# Side-chain swaps in a minibinder for glycine cleavage system H protein

A lysine at the tip of a hairpin loop, the residue that carries the lipoyl group in this protein family, is the landmark of the site on glycine cleavage system H protein. A 78-residue minibinder directed at this site was altered in rounds, each starting from the best design so far. All structures and binding effects described here were predicted by computation, and none is an experimental finding.

Target sequence: MNVPAALRYTKDHEWIQLLDDGATALVGITDFAQSELGDIVFVELKPAGTALKEHEIFGTVEAVKTVADLFAPVAGEILEVNAGLDSAETVNQDPYGSGWMVKMKLADPASVANLLDAAAYRELIGG

Starting binder: LRLEEIMTYEELMRALKSEDREERRRVSEEVFAGVEDDDEVVFRRGGRVETMRARDFEILVRDELSEYWRERKRRRHQ

Folding the sequences together gives this model.
């Protein structure tokens, strides 16, 4: 399972990448999550302008084998939804790259440091 | 998987296209839980019994669901 060292992670298998402006971030699901879900057929996301509390549902992932909720890693506002996810298989193919889901303006960017680092997340998923 | 003992393919697709998210999740898990790629799936479609490998069946379902969701999204933009 690929777990990039530079990202932060949730117990619900979301990743977050704080961007260079120190105020915005990309959010998606991990390689582990996409492998467990199997083939993804549809991703439904709340629209740009939506305010999210920490752990608030911001969308769903529809796979052949199951349906999963997506939880906000930290509080903020959705600035952009990835239109490339009309091709939902992108999440399976490139979960940390083109498979990103939302770009957020963070309410408190420092809160990202409270999430799991790669070592802690790797331990959570069994190694 | 002996899907023919549970529901028809048409009944499965109706349930997987339900507006009820919990129904979609429950039916997906009921049908696919513990199913491995090389398992055999036996199902009824259009009154005929068909057999295929589970991975091929998953692809069949994936392709129909992907088309359904793509079409539903397009209609919402009209």
């Amino acid at each position: 399972m690929n777990v990039p060292a530079a990202l932060r992670y949730t117990k619900d298998h979301e990743w977050i990448q704080l961007l260079d402006d120190g105020a915005t971030a990309l959010v998606g699901i991990t390689d582990f999550a996409q492998s467990e879900l199997g083939d993804i057929v549809f991703v439904e996301l709340k629209p740009a302008g939506t305010a999210l509390k920490e752990h608030e549902i911001f969308g769903t992932v529809e796979a052949v084998k199951t349906v999963a909720d997506l939880f906000a890693p930290v509080a903020g506002e959705i600035l952009e939804v990835n239109a490339g996810l009309d091709s939902a298989e992108t999440v399976n193919q490139d979960p940390y790259g083109s498979g990103w889901m939302v770009k957020m303006k963070l309410a408190d960017p420092a809160s990202v440091a409270n999430l799991l680092d790669a070592a802690a997340y790797r331990e959570l998923i069994g190694g | 998987l002996r899907l023919e003992e549970i529901m028809t393919y048409e009944e499965l697709m109706r349930a997987l296209k339900s507006e009820d998210r919990e129904e979609r999740r429950r039916v997906s898990e009921e049908v696919f839980a513990g199913v491995e790629d090389d398992d055999e799936v036996v199902f009824r479609r259009g009154g005929r019994v068909e057999t295929m490998r589970a991975r091929d069946f998953e692809i069949l379902v994936r392709d129909e669901l992907s088309e359904y969701w793509r079409e539903r999204k397009r209609r919402r933009h009209q």

In the starting model, binder helix 2 lay along the target loop of Val64, Lys65 and Thr66 and formed salt bridges to the flanking Glu62 and Asp69. Binder helix 3 covered the target's hydrophobic Val41, Phe42 and Val64 and reached its Asp39 and Asp86.

## Round 1: Positions 32 and 73

Swapping phenylalanine 32 to isoleucine and lysine 73 to glutamine gave a predicted gain. In helix 2, Phe32 had touched target Val64 and Lys65, whereas the smaller Ile32 touched only Val64. In helix 3, position 73 traded a salt bridge with target Asp86 for packing against target Phe42, and binder Trp69 gained contact with target Glu62. A closer fit around the hydrophobic patch may explain the gain, though neither swap was tested alone. Both were carried forward.

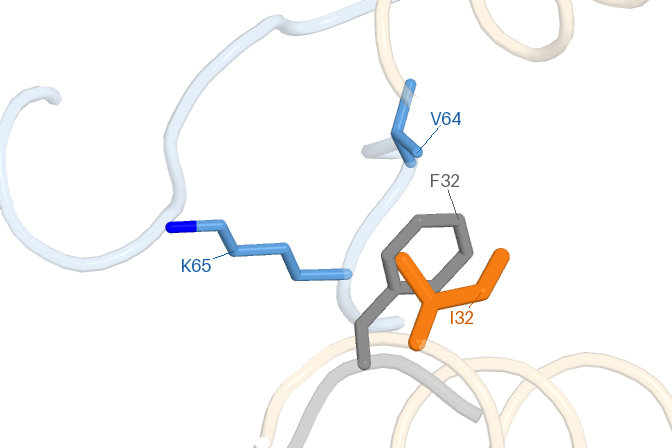
Phenylalanine 32 to isoleucine, with the old side chain gray, the new one orange, and target Val64 and Lys65 blue. These views use one predicted model apiece and draw its polar contacts as dashes; the text counts only contacts that most of the models share.

## Round 2: Positions 55 and 58

With arginine 55 changed to methionine and glutamate 58 to leucine, both in helix 3, the design ranked worse. Met55 lost the salt bridge to target Asp39. Leu58 removed a negative charge near that aspartate but only grazed target Val64, so the lost contacts probably outweighed any relief of repulsion. Neither swap was kept.

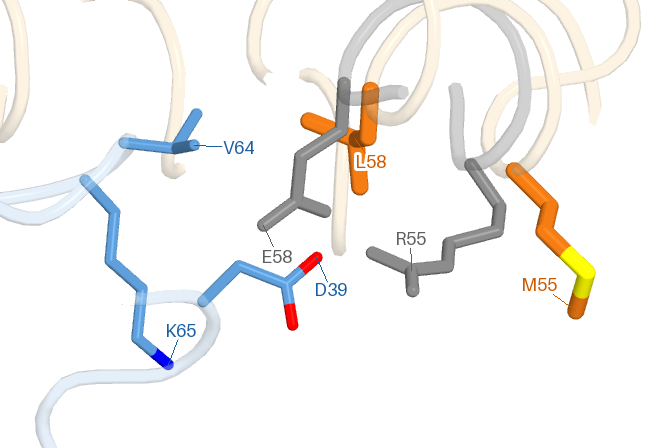
Glutamate 58 to leucine and arginine 55 to methionine, with target Asp39, Val64 and Lys65.

## Round 3: Positions 24 and 62

Changing arginine 24 to asparagine and arginine 62 to proline caused a large predicted loss. The arginines had formed salt bridges with target Glu62 and Asp39, respectively, and the variant could not be placed reliably on the target. Besides removing a charge, proline may have distorted helix 3, since it lacks the backbone NH needed for helical hydrogen bonding.

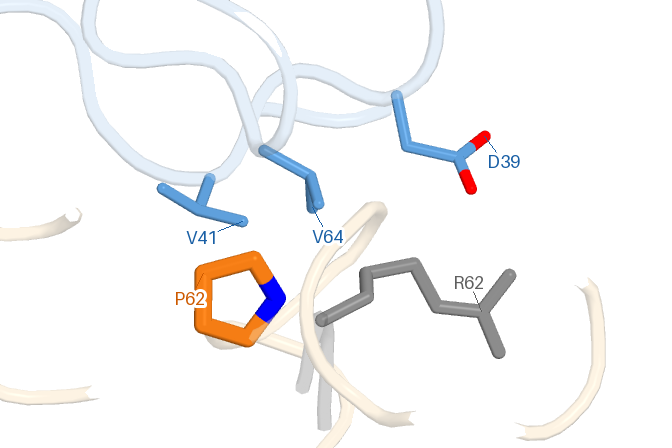
Arginine 62 to proline, laid onto the earlier design's pose, with target Asp39, Val41 and Val64.

## Round 4: Positions 28 and 62

After the swaps of serine 28 to phenylalanine and arginine 62 to phenylalanine, predicted affinity decreased sharply. No dependable binding arrangement emerged. A phenyl ring could replace neither the hydrogen bond from Ser28 to the backbone of target Val64 nor the salt bridge from Arg62 to target Asp39, and either loss may have mattered.

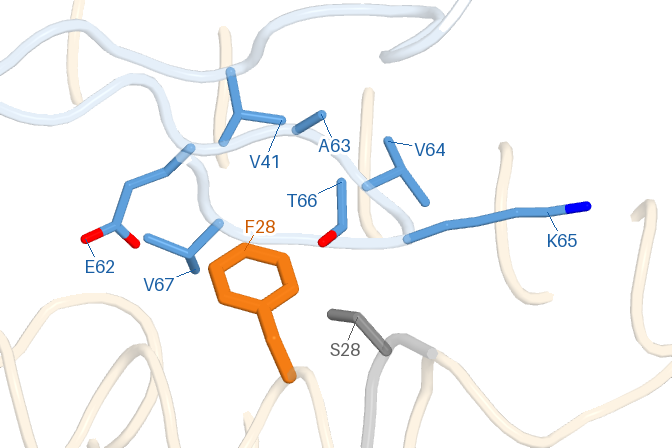
Serine 28 to phenylalanine, with target Val41 and Glu62 through Val67.

## Round 5: Position 59

Shortening isoleucine 59 to valine left predicted affinity about the same. Neither side chain at this helix 3 position made steady contact with the target, which probably explains why one carbon mattered so little. The best design so far retained Ile59.

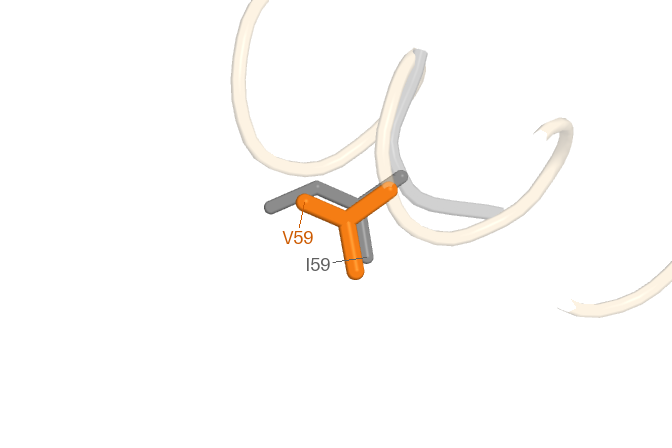
Isoleucine 59 to valine, with no target residue near enough to be drawn.

## Round 6: Positions 58 and 69

The predicted effect of glutamate 58 to lysine together with tryptophan 69 to tyrosine was positive. Lys58 hardly reached target Val64, but the swap removed the like charge near target Asp39. Tyr69 kept tryptophan's contacts with target Phe42 and Glu62 and added Val41.

Elsewhere, binder Arg72 gained a salt bridge to target Glu44, while binder Arg55 lost its bridge to target Asp39 and binder Ser28 its hydrogen bond to target Val64. Reduced repulsion, a better-fitting ring or the new bridge could each have contributed. Both swaps were carried forward.

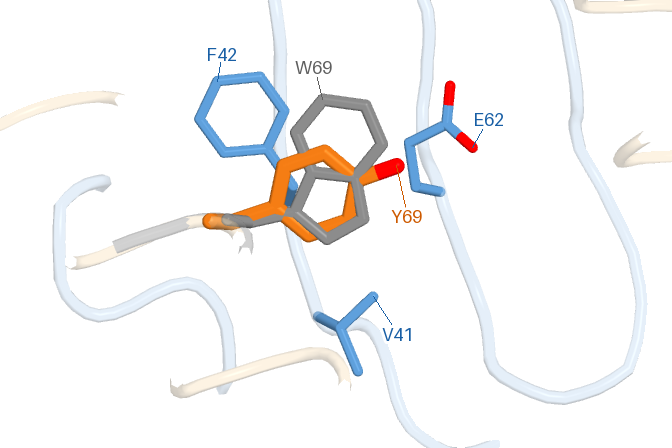
Tryptophan 69 to tyrosine, with target Val41, Phe42 and Glu62.

## Round 7: Positions 25 and 69

The variant combining arginine 25 to histidine with tyrosine 69 to isoleucine was predicted to bind far worse. Its position on the target was uncertain. Arg25 had rested against target Val67, and Tyr69 had spanned target Val41, Phe42 and Glu62, surfaces that the shorter replacements perhaps could not cover.

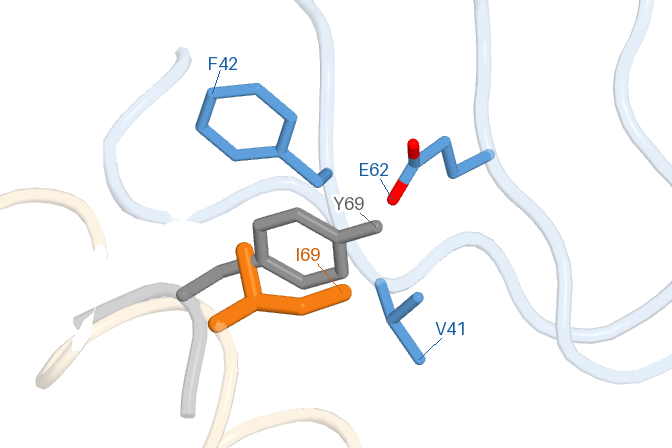
Tyrosine 69 to isoleucine, with target Val41, Phe42 and Glu62.

## Round 8: Position 29

On its own, glutamate 29 to tyrosine produced a large predicted loss. From helix 2, Glu29 had both packed against target Thr66 and hydrogen-bonded to it. Tyr29 did neither and merely brushed target Lys65, suggesting that the pairing with threonine was an important anchor.

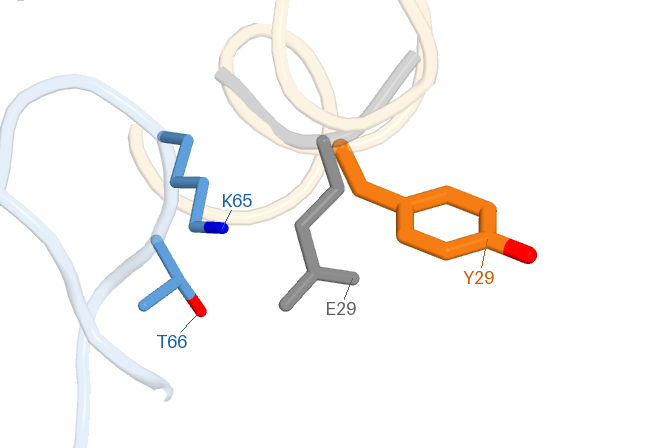
Glutamate 29 to tyrosine, with target Lys65 and Thr66.

## Round 9: Positions 28 and 73

Swapping serine 28 to valine and glutamine 73 to tyrosine made the design rank far worse. Ser28 had touched target Lys65 and, by this stage, hydrogen-bonded to the backbone of target Thr66, while Gln73 had lain against target Phe42. Valine's side chain cannot form that bond, but without a trustworthy model of the complex the cause stayed unresolved.

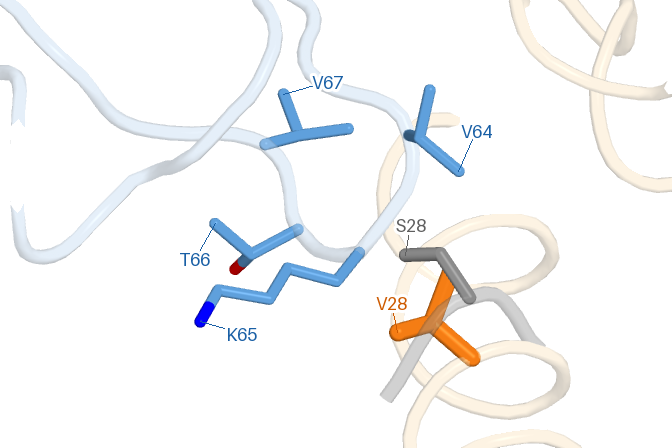
Serine 28 to valine, laid onto the earlier design's pose, with target Val64 through Val67.

## Round 10: Positions 29 and 69

Predicted affinity decreased steeply with glutamate 29 to asparagine and tyrosine 69 to valine. The variant had no reliable placement. Asparagine may have been too short to reach target Thr66, or valine too small to replace the ring over target Val41 and Phe42.

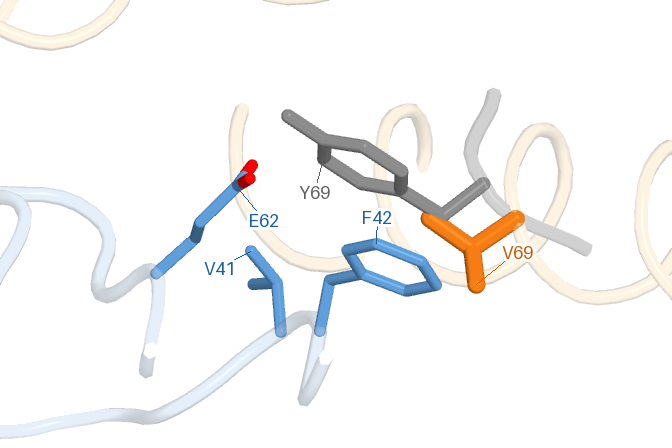
Tyrosine 69 to valine, with target Val41, Phe42 and Glu62.

## Round 11: Positions 24 and 69

Arginine 24 to histidine, paired with tyrosine 69 to arginine, had a strongly negative predicted effect. Both original residues had contacted target Glu62, and the new contacts could not be established. Histidine, shorter and mostly uncharged at neutral pH, was unlikely to preserve the salt bridge, and Arg69 offered no ring to target Phe42.

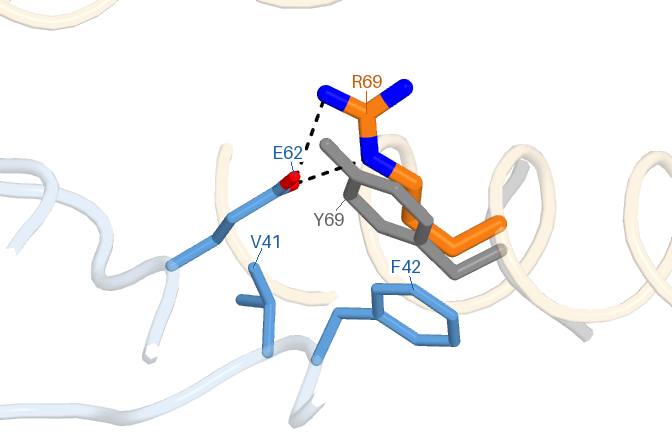
Tyrosine 69 to arginine, with target Val41, Phe42 and Glu62.

## Round 12: Positions 29 and 32

Changing glutamate 29 to arginine and isoleucine 32 back to phenylalanine brought a large predicted loss. Arg29 gave up target Thr66 and only skimmed target Lys65. Phe32 touched target Val64 and Lys65, as Ile32 by then did. Binder Lys58 gained packing with target Val64, and binder Ala33 lost it with target Lys65. The resemblance to round 8 pointed to position 29, although this pair did not isolate it.

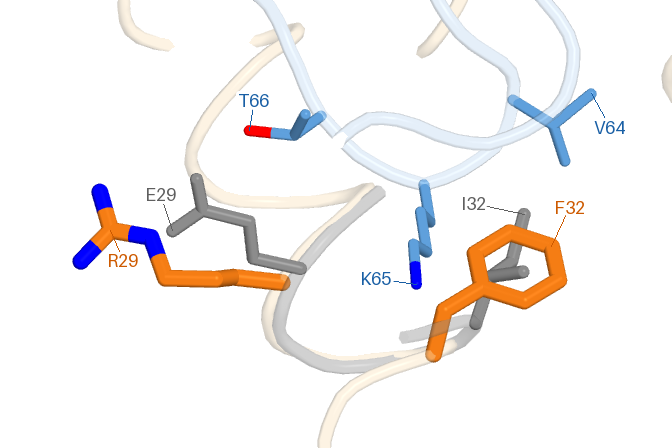
Isoleucine 32 to phenylalanine and glutamate 29 to arginine, with target Val64, Lys65 and Thr66.

## Round 13: Positions 17 and 33

With lysine 17 swapped to arginine and alanine 33 to serine, the design was predicted to bind far worse. Lys17, in helix 1, had made no steady target contact, and Ala33, in helix 2, had touched target Lys65. The variant's placement was uncertain, and these contacts did not explain so large an effect.

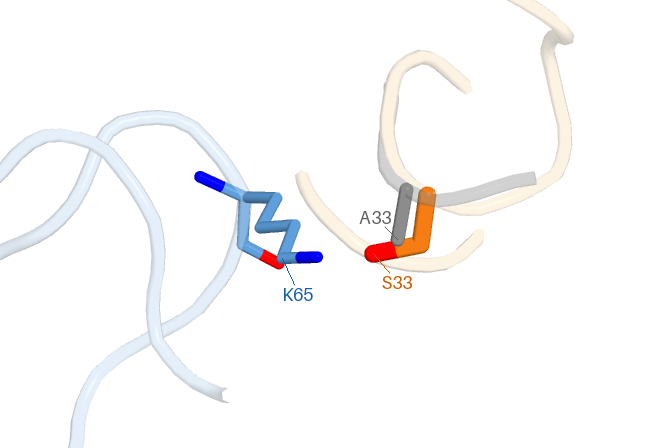
Alanine 33 to serine, laid onto the earlier design's pose, with target Lys65.

## Round 14: Position 21

The single swap of arginine 21 to phenylalanine ranked far worse. From helix 2, the ring lay against target Thr60, Val67, Ala68 and Asp69, but the salt bridge to Asp69 was gone, and binder Arg25 lost contact with target Val67. Broader packing apparently could not compensate for removing the aspartate's charged partner.

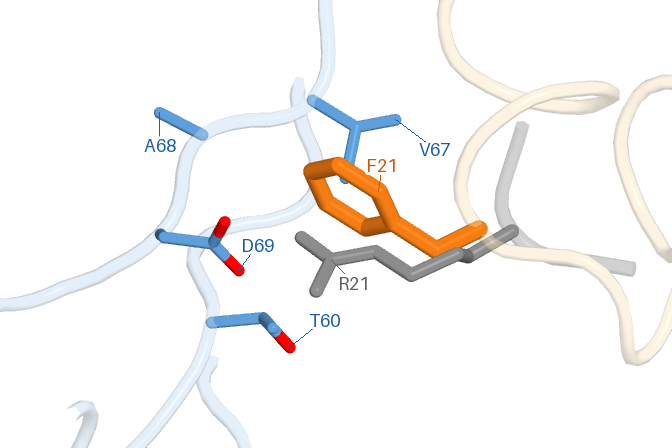
Arginine 21 to phenylalanine, with target Thr60, Val67, Ala68 and Asp69.

## Round 15: Positions 25 and 29

When arginine 25 to histidine was combined with glutamate 29 to aspartate, predicted affinity decreased greatly. No convincing complex was obtained. Aspartate keeps the charge but is one methylene shorter, so it may have missed target Thr66. Equally, His25 may have lost arginine's packing against target Val67.

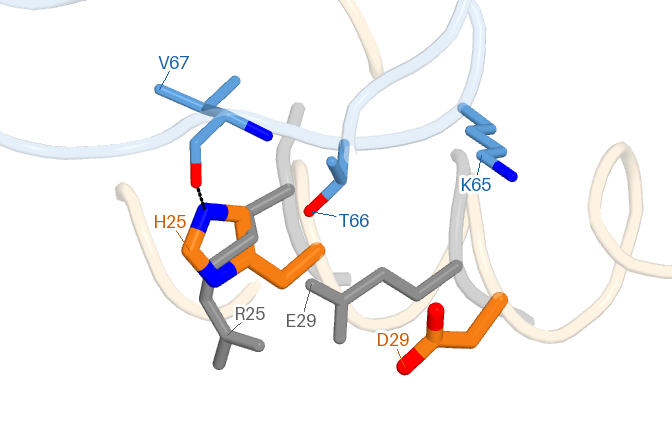
Arginine 25 to histidine and glutamate 29 to aspartate, with target Lys65, Thr66 and Val67.

## Round 16: Positions 25 and 28

Arginine 25 to methionine and serine 28 to asparagine together gave a large predicted loss. The original pair had contacted target Lys65, Thr66 and Val67. Methionine can still pack and asparagine can still hydrogen-bond, but the variant could not be positioned with confidence, leaving the reason unclear.

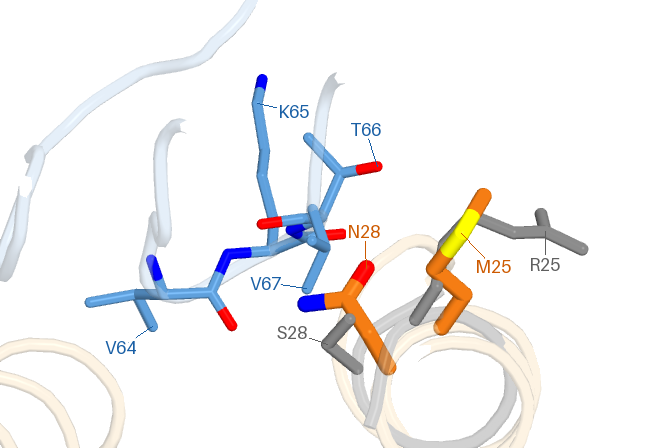
Serine 28 to asparagine and arginine 25 to methionine, laid onto the earlier design's pose, with target Val64 through Val67.

## Round 17: Position 28

With serine 28 changed to lysine, predicted affinity increased. Serine had reached only target Lys65 and the Thr66 backbone. Lys28 lay along target Val64 through Val67, hydrogen-bonded to the backbone of target Ala63 and formed a salt bridge with target Glu62, against which binder Arg24 now packed too.

Lysine's flexible hydrocarbon chain probably suited the loop while delivering a positive charge to the acid beside it. Phenylalanine, valine and asparagine all lack that combination. The swap was carried forward.

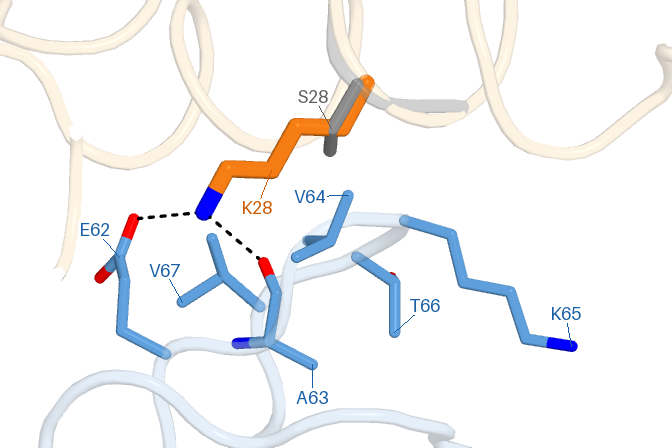
Serine 28 to lysine, with target Glu62 through Val67.

## Round 18: Positions 65 and 69

Swapping leucine 65 to tyrosine and tyrosine 69 to glutamate in helix 3 had a strongly negative predicted effect. Tyr65 kept the contact with target Val41 and added a hydrogen bond to target Glu62. Glu69 still touched target Val41 and Phe42 but put a negative charge near that same glutamate, and binder Arg72 lost its bridge to target Glu44. These electrostatic costs plausibly outweighed the new bond, and neither swap was kept.

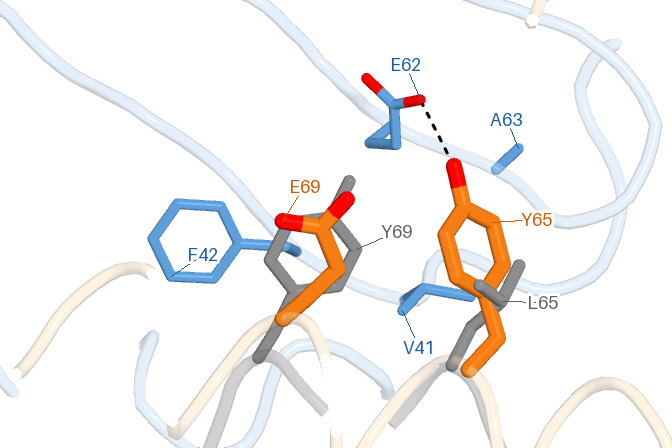
Tyrosine 69 to glutamate and leucine 65 to tyrosine, with target Val41, Phe42, Glu62 and Ala63.

## The final design and what the target favors

The best design overall came from round 17. It carried Lys28, Ile32, Lys58, Tyr69 and Gln73, had a confidently predicted interface and ranked far better than the start.

Final binder: LRLEEIMTYEELMRALKSEDREERRRVKEEVIAGVEDDDEVVFRRGGRVETMRARDFKILVRDELSEYYRERQRRRHQ

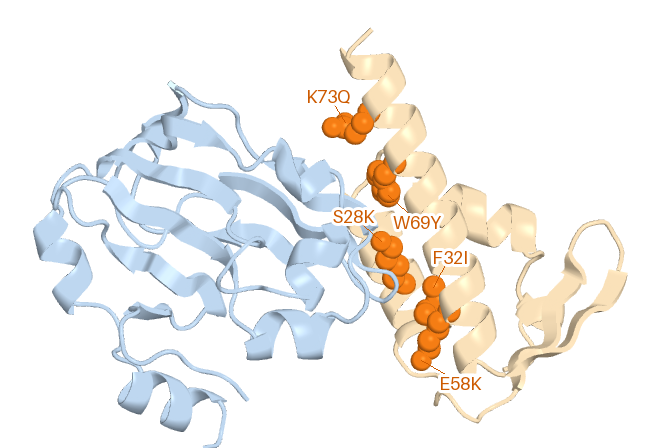
The whole final complex, with the target pale blue, the binder pale orange and the side chains that differ from the start as orange spheres.

The predictions favored long, positively charged side chains facing the target's acids: binder Arg21 at Asp69, Arg24 and Lys28 at Glu62, Arg62 at Asp39, and Arg72 and Arg76 at Glu44. Along the hairpin, they favored binder Glu29 bonded to target Thr66, with binder Ile32 and Arg25 against target Val64 and Val67. Over target Val41 and Phe42, they favored an aromatic ring at binder position 69, flanked by Leu65 and Gln73.

The evidence was clearest for binder Arg21, Lys28 and Glu29, where single swaps isolated the effect. The predictions argued against replacing Glu29 or trading the Arg21 salt bridge for hydrophobic bulk. Less directly, paired swaps argued against removing Arg24, Arg25 or Arg62, and against a branched aliphatic or charged side chain at binder position 69.